Our target is the UPF0102 protein DCX00_09565 from Flavobacteriales, possibly just one domain of it.

Here is its sequence: MRTTKRGLWGEGLAAKYLQSSGYTIVERNWRWRKLEIDLIARLHDEWVFIEVKTRKKGYLASALEAVDLHKQQRIIEASHHFIRRLSKPPMSIRFDIVCVEFDAVGSRIQHIPDAFISLP

And here is the starting binder, a 120-residue nanobody: QVQLQESGGGLVQAGGSLRLSCAASGSIGTIIFHGWYRQAPGKQRELLASIFSSGLTNYADSVKDRFTISRDNAKNTVYLQINSLKPEDTAVYYCNSLVLSGDGYLQEYWGQGTQVTVSS

Predicted complex (target, then binder):
Amino acid sequence: MRTTKRGLWGEGLAAKYLQSSGYTIVERNWRWRKLEIDLIARLHDEWVFIEVKTRKKGYLASALEAVDLHKQQRIIEASHHFIRRLSKPPMSIRFDIVCVEFDAVGSRIQHIPDAFISLP
Amino acid sequence: QVQLQESGGGLVQAGGSLRLSCAASGSIGTIIFHGWYRQAPGKQRELLASIFSSGLTNYADSVKDRFTISRDNAKNTVYLQINSLKPEDTAVYYCNSLVLSGDGYLQEYWGQGTQVTVSS
Repeated sequence: MRTTKRGLWGEGLAAKYLQSSGYTIVERNWRWRKLEIDLIARLHDEWVFIEVKTRKKGYLASALEAVDLHKQQRIIEASHHFIRRLSKPPMSIRFDIVCVEFDAVGSRIQHIPDAFISLP
Repeated sequence: QVQLQESGGGLVQAGGSLRLSCAASGSIGTIIFHGWYRQAPGKQRELLASIFSSGLTNYADSVKDRFTISRDNAKNTVYLQINSLKPEDTAVYYCNSLVLSGDGYLQEYWGQGTQVTVSS
């Protein structure tokens, strides 16, 4: 397993894991101006906006840290700009965190669905 | 531990077809992803087709109307049907798998490759 360029590798692994669980990956590294969303996916009629965190095993506390409030607000703002480009409004949206822990042997995925919510 | 063995390569005339097989053997775990890659001399390895445990499949644009990935779970074997072959399809074809163990670890495995040579 390549450990260089850890963020890109981690996003790829998260995407493959989600696809194995029935998600369709719609966008990767989607940008609007200075805003970015790591992965945008669908599960049934739900749009899922995903922040991927990649950490070396043994740094569990840092891997479990919540996305701070400012980052949450930026992801939510980005999602609204993405949604406006859709041909029909989404039935529901969801914000997830996927943490990728790695070591010399392999990787572990920690998927936290509904990690934060969009407020009116 | 998983071992992957490709077979079915060989020499074929342009316009012909081959069916590549990738048999997985070895240890306990759930194969969540199979990918077929190829590498021509002097080029980077490229992903051609993938199948996820969810049943989702993806294809590279360069091959999507000519190649078909399929899976036989009873035999732990993945197939790549490669039709309408062109000389530019000449390459070593590699099977790839991601395996999820019961303790949540993901491990990547590669086969040794099988040569496909397309004569004009």

The site spans a target helix bearing L13, K16, Y17, Q19 and S20, and a strand region running from D103 to I109, with K57 on a loop. At the start, the nanobody's CDR1 and CDR2 loops faced the helix, while CDR3 reached both regions. Numbering runs sequentially along each chain and follows no antibody scheme. Every structure and outcome you will meet was computed, and none was confirmed by experiment.

## Trial 1

We began with F52Y+Q107R. In CDR2, F52 lay against the target's K16, Q19 and S20; in CDR3, Q107 touched target V105 and hydrogen-bonded to its backbone. The pair was predicted to be advantageous and became the working design. Y52 kept the ring's contacts and added a hydrogen bond to Q19, while R107 only grazed V105 and G106. The new hydroxyl may explain the gain, though neither change was tested alone.

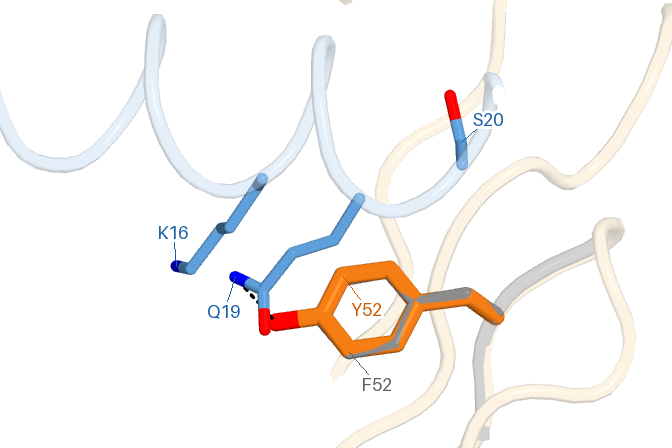
F52Y beside target K16, Q19 and S20, with the old side chain gray, the new one orange and the target's residues blue. In every panel, a dashed line is a polar contact in that particular model; a bond that most other predictions lack is treated as absent in the text.

## Trial 2

Next came L56M+L106N. L56 in CDR2 rested on target Q19, and L106 in CDR3 met target L13 and I109 while pairing backbones with S107. The prediction was severely damaging, with no reliable binding arrangement. A polar asparagine probably suited those greasy neighbours poorly, although methionine may share the blame.

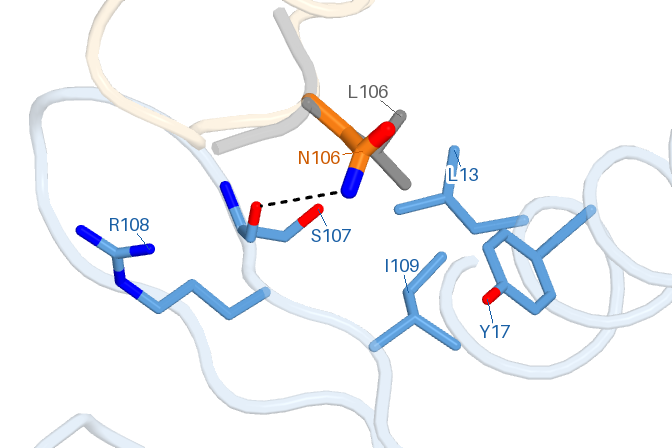
L106N with target L13, Y17, S107 and I109.

## Trial 3

N96W+Y105N altered CDR3 twice. N96 only brushed target K16, but Y105 hydrogen-bonded to target K57 and D103 and covered D103 and V105 through R108. This was predicted to be highly damaging, and the nanobody could not be placed with confidence. Asparagine presumably could not span the surface that tyrosine had covered, and tryptophan may have added crowding.

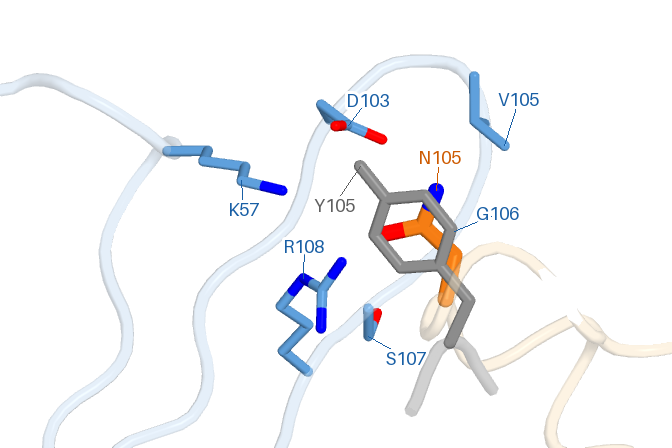
Y105N laid onto the earlier pose, with target K57, D103 and V105 through R108.

## Trial 4

With Y52S+E108L, we changed the ring lying on target K16, Q19 and S20, along with a CDR3 glutamate that grazed K16. The pair was predicted to be very damaging and left the pose uncertain. Serine offers a hydroxyl but no ring, so lost packing was a likely cause; removing a negative charge near the lysine could also have mattered.

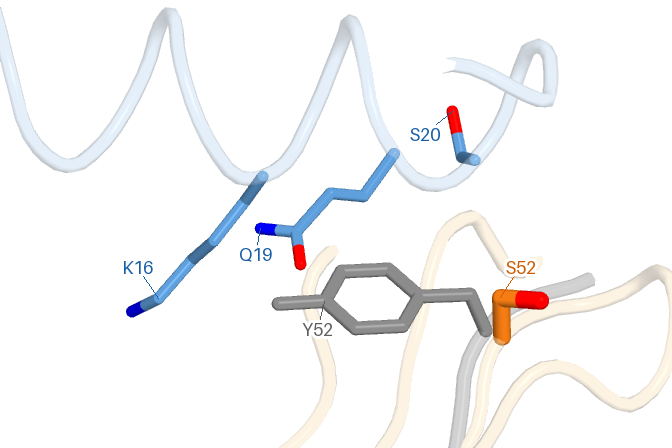
Y52S laid onto the earlier pose, with target K16, Q19 and S20.

## Trial 5

Y52F+S54N stayed within CDR2. Y52 hydrogen-bonded to the side of the helix at target Q19, while S54 bonded to the Q19 backbone and touched S20. These changes were predicted to be tolerated, with no real gain, so the working design stood. F52 kept the packing without the hydrogen bond, and N54 bonded to the backbone of both Q19 and S20. Either the hydroxyl mattered little or asparagine made up for it.

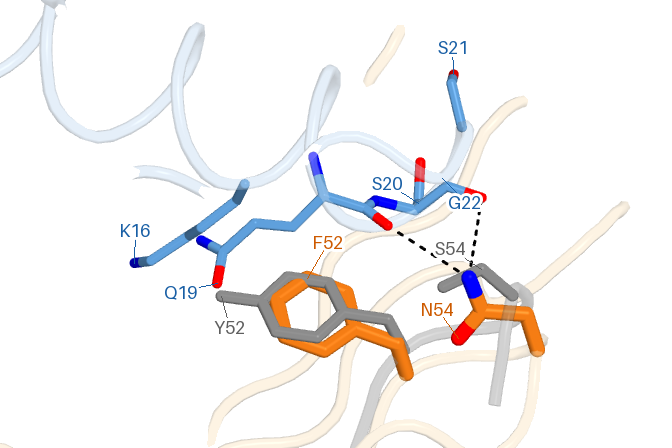
Y52F+S54N with target K16, Q19 and S20.

## Trial 6

In I32S+R107V, the CDR1 isoleucine had been resting on target Y17 and S20, and the arginine had skimmed target V105 and G106. The outcome was predicted to be severely damaging, and no dependable pose emerged. Serine may have offered the helix too little nonpolar surface, though valine's part is unknown.

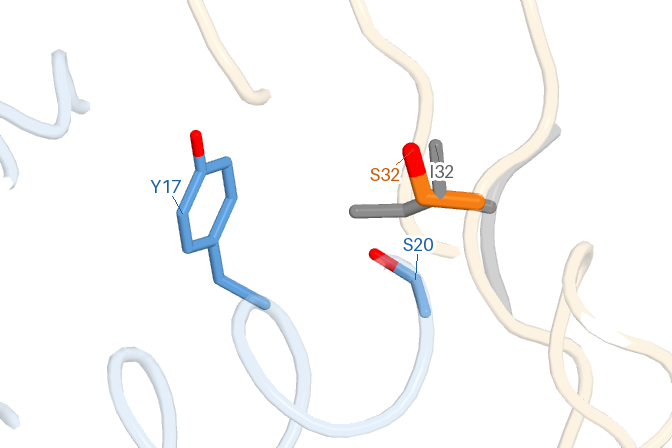
I32S with target Y17 and S20.

## Trial 7

S53W+G104Q enlarged two small residues: S53 in CDR2, just reaching target S20, and G104 in CDR3, just reaching target S107 and R108. Together they were predicted to be plainly damaging. Yet Q104 hydrogen-bonded to Y17 and paired backbones with I109, and binder D103 gained a salt bridge to R108. W53 found no steady partner, however, and S54 lost its hold on Q19 and S20. Disturbing CDR2 apparently cost more than CDR3 gained.

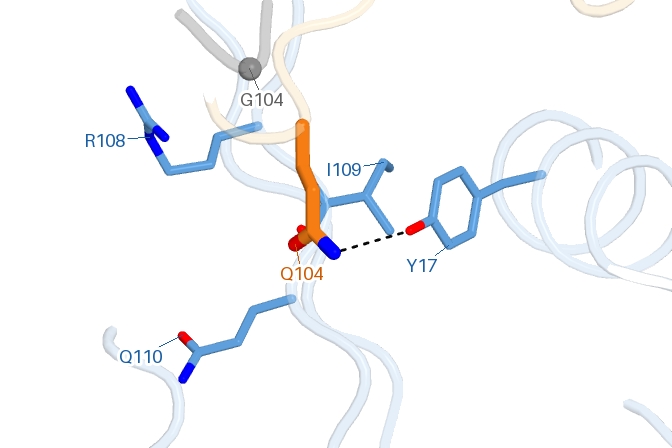
G104Q with target Y17, R108 and I109.

## Trial 8

Then came Y105R+R107P, replacing the tyrosine spread over the target's strand region and the arginine lightly touching target V105 and G106. Modelling predicted the pair to be heavily damaging and gave no trustworthy pose. Arginine would bring positive charge near the target's K57 and R108, and proline could have distorted the neighbouring backbone pairing.

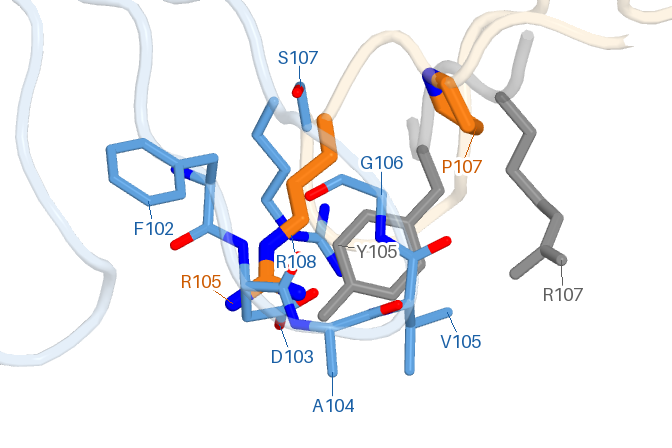
Y105R+R107P laid onto the earlier pose, with target D103 and V105 through R108.

## Trial 9

I32Y+N58G involved the isoleucine against target Y17 and S20 and a CDR2 asparagine that hydrogen-bonded to target Q19. This was predicted to be very damaging, leaving the binder's position unresolved. Tyrosine may have been too bulky there, while glycine had no side chain to offer Q19.

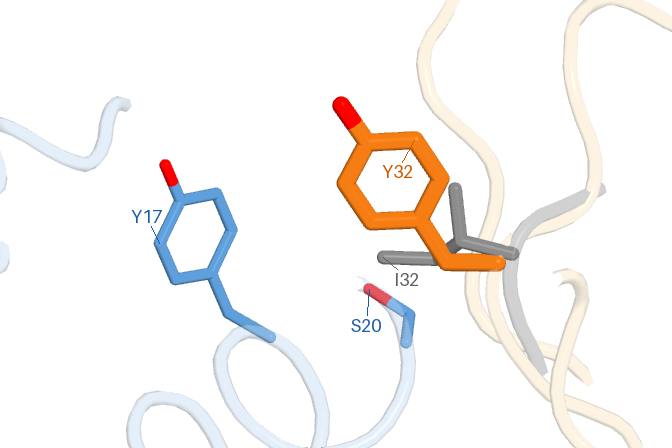
I32Y with target Y17 and S20.

## Trial 10

Consider D103N+L106Q. The backbone of binder D103 hydrogen-bonded to target R108, and L106 sat against target L13 and I109. The pair was predicted to be severely damaging. Both positions kept their backbone bonds, and Q106 even added a hydrogen bond to S107, but it no longer reached L13, and binder Y105 lost its packing on R108. As with asparagine, an amide at 106 seemed a poor substitute for hydrocarbon, though the lost charge at 103 may have contributed.

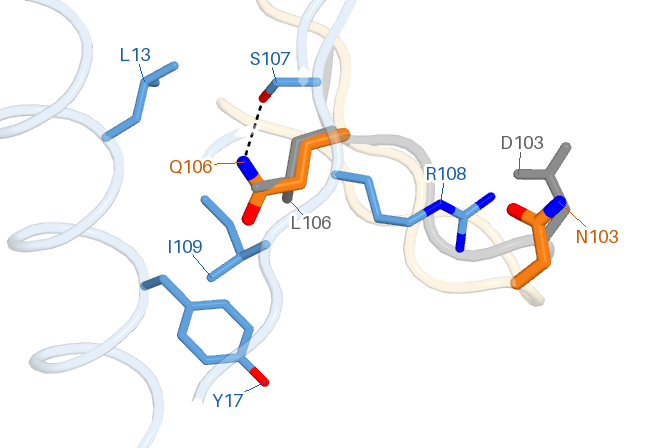
D103N+L106Q with target L13, S107, R108 and I109.

## Trial 11

D103P+E108G removed two CDR3 acids, the first bonded through its backbone to target R108 and the second grazing target K16. Their replacement was predicted to be highly damaging, with no convincing pose. Proline restricts a loop and glycine loosens it, so CDR3 may have changed shape, besides losing charges that complemented the target.

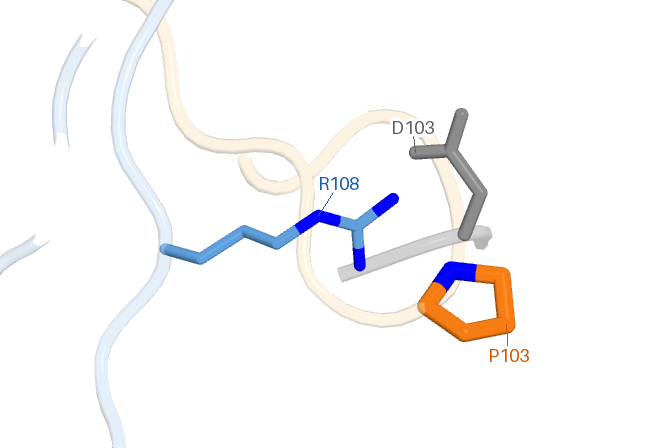
D103P laid onto the earlier pose, with target R108.

## Trial 12

I32V+S53N trimmed the residue lying on target Y17 and S20 and enlarged the one brushing S20. The changes were predicted to be severely damaging, and the complex lost any well-defined arrangement. The old contacts do not explain so large an effect from such modest substitutions.

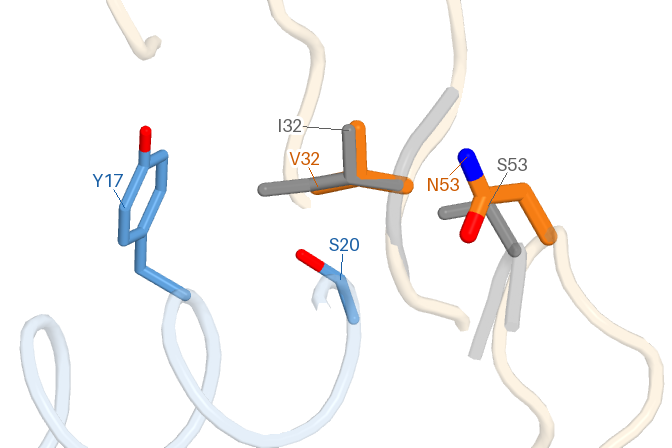
I32V+S53N with target Y17 and S20.

## Trial 13

In N58D+E108W, the asparagine had hydrogen-bonded to target Q19 and the glutamate had lain at the edge of target K16. Here the prediction was strongly damaging, without a reliable pose. Tryptophan could have crowded the helix, and aspartate's side chain cannot donate a hydrogen bond as asparagine's can.

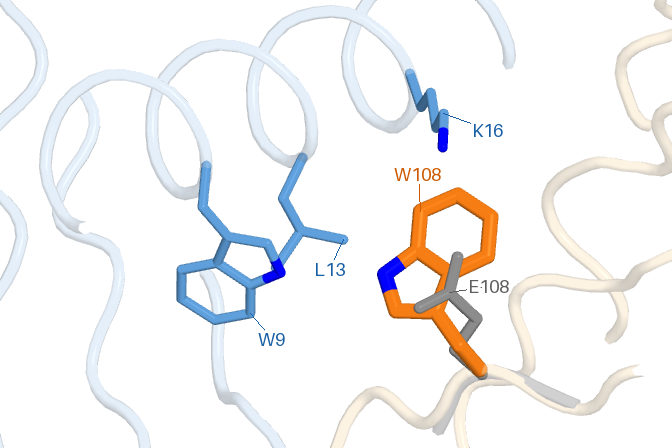
E108W laid onto the earlier pose, with target W9, L13 and K16.

## Trial 14

I32S+S53Y returned to the isoleucine on target Y17 and S20 and the serine just touching S20. The combination was predicted to be very damaging, and placement was again uncertain. I32S had now fared badly with two different partners, which pointed toward it, although a ring at 53 was also suspect.

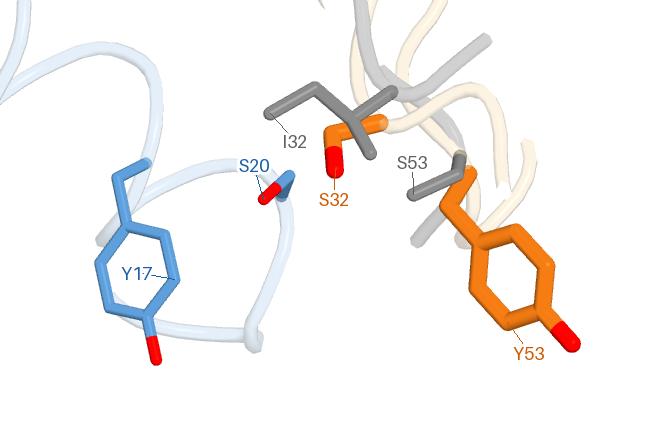
I32S+S53Y with target Y17 and S20.

## Trial 15

Y52K+Y105H replaced two tyrosines, one on the helix at target K16, Q19 and S20, the other across the strand region. This was predicted to be severely damaging, and no credible pose remained. Lysine might have been repelled by K16, while the shorter histidine might not have reached target K57 and D103.

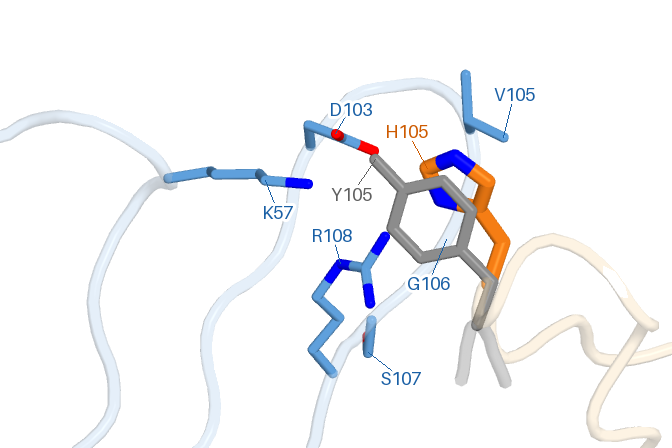
Y105H laid onto the earlier pose, with target K57, D103 and V105 through R108.

## Trial 16

For I32L+D103Y, recall that I32 touched target Y17 and S20, and binder D103 bonded through its backbone to target R108. The pair was predicted to be heavily damaging. Both new residues kept those contacts, and binder E108 even gained a salt bridge to K16, so the contacts leave this result unexplained.

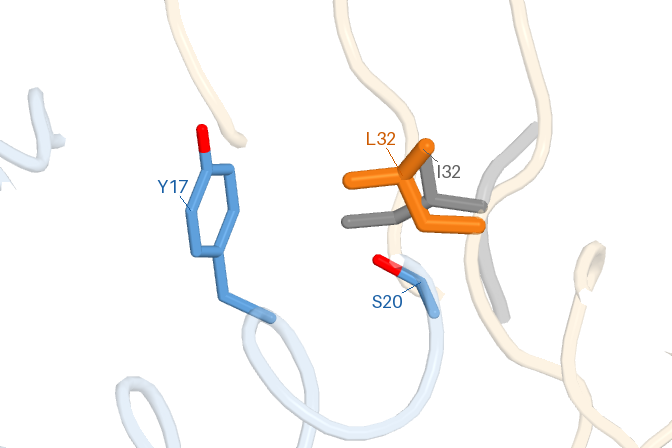
I32L with target Y17 and S20.

## Trial 17

F33D+S53F changed a CDR1 ring lying on target K16 and the serine skimming target S20. It was predicted to be plainly damaging. D33 formed a salt bridge with K16, and binder E108 reached target W9 and L13, but I32 shifted from Y17 to K16. F53 made no lasting contact, and S54 let go of Q19 and S20. That echoed tryptophan at 53, suggesting that bulk there unseated its neighbour.

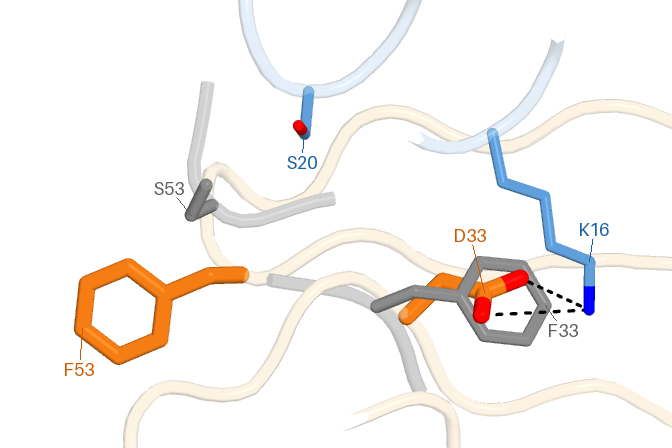
F33D+S53F with target K16 and S20.

## Trial 18

I32V+L98F shortened the residue on target Y17 and S20 and enlarged a CDR3 leucine nestled against target L13 and K16. The result was predicted to be highly damaging, with no settled pose. Phenylalanine may have overfilled its space, but I32V had also appeared in an earlier loss.

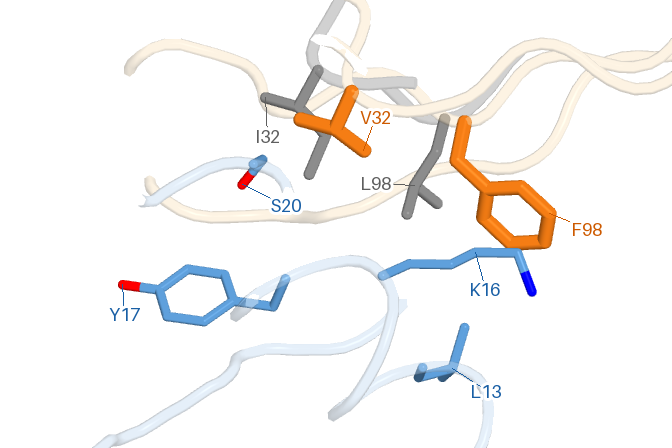
I32V+L98F with target L13, K16, Y17 and S20.

## Trial 19

In F33Y+L106I, the phenylalanine had rested on target K16, and the leucine on target L13 and I109, with a backbone pairing to S107. These changes were predicted to be advantageous and were carried forward. Y33 stayed on K16. I106 kept I109 and the backbone pairing but traded L13 for Y17, which binder I32 no longer touched. Isoleucine's branched shape favors strands and may have suited this spot, though the credit cannot be divided.

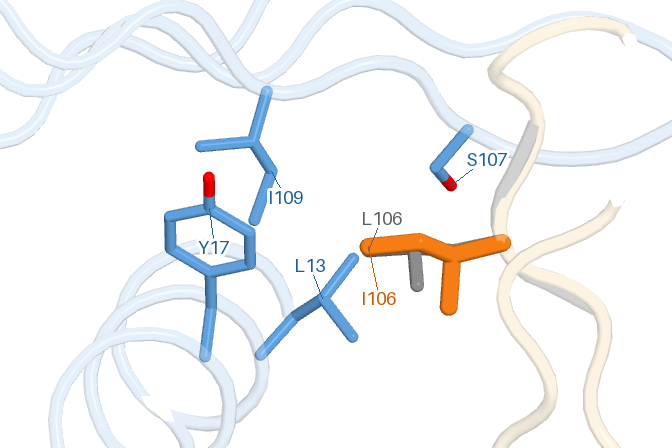
L106I with target L13, Y17, S107 and I109.

## What this target wants

The best design overall carried F33Y+F52Y+L106I+Q107R. It was predicted to be a large improvement on the start, with a moderately confident interface.

Here is its sequence: QVQLQESGGGLVQAGGSLRLSCAASGSIGTIIYHGWYRQAPGKQRELLASIYSSGLTNYADSVKDRFTISRDNAKNTVYLQINSLKPEDTAVYYCNSLVLSGDGYIREYWGQGTQVTVSS

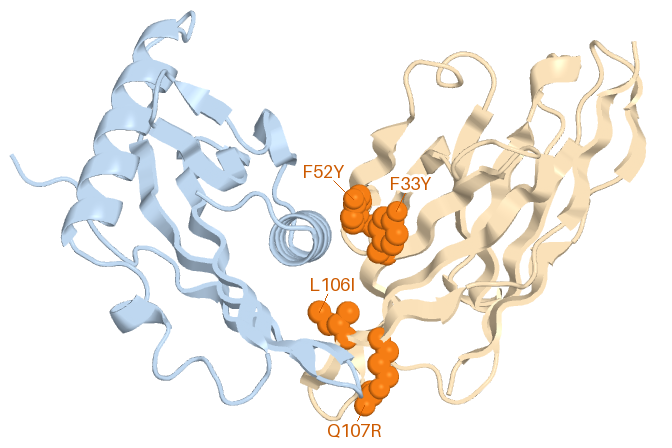
The final complex, with the target pale blue, the binder pale orange and side chains differing from the start as orange spheres.

Because changes always came in pairs, the lessons are inferences. Along the target's helix, the predictions favor aromatic rings at binder positions 33 and 52 against K16, with tyrosine at 52 also bonding to Q19. They favor a small serine at 53 and a small polar residue at 54 to meet the backbone of Q19 and S20. Leucines stayed at 56, on Q19, and at 98, on L13 and K16.

Along the strand, they favor tyrosine at binder 105, bonding to target K57 and D103, and a branched hydrophobic residue at 106, against I109 and pairing backbones with S107. Every attempt to replace the binder's I32, D103 or E108 accompanied a large loss, though the reasons were often unclear.

Finally, the predictions argue against amides at 106, large rings at 53, and giving up the ring at 52 or the tyrosine at 105. New hydrogen bonds and salt bridges did not rescue designs that lost their existing fit.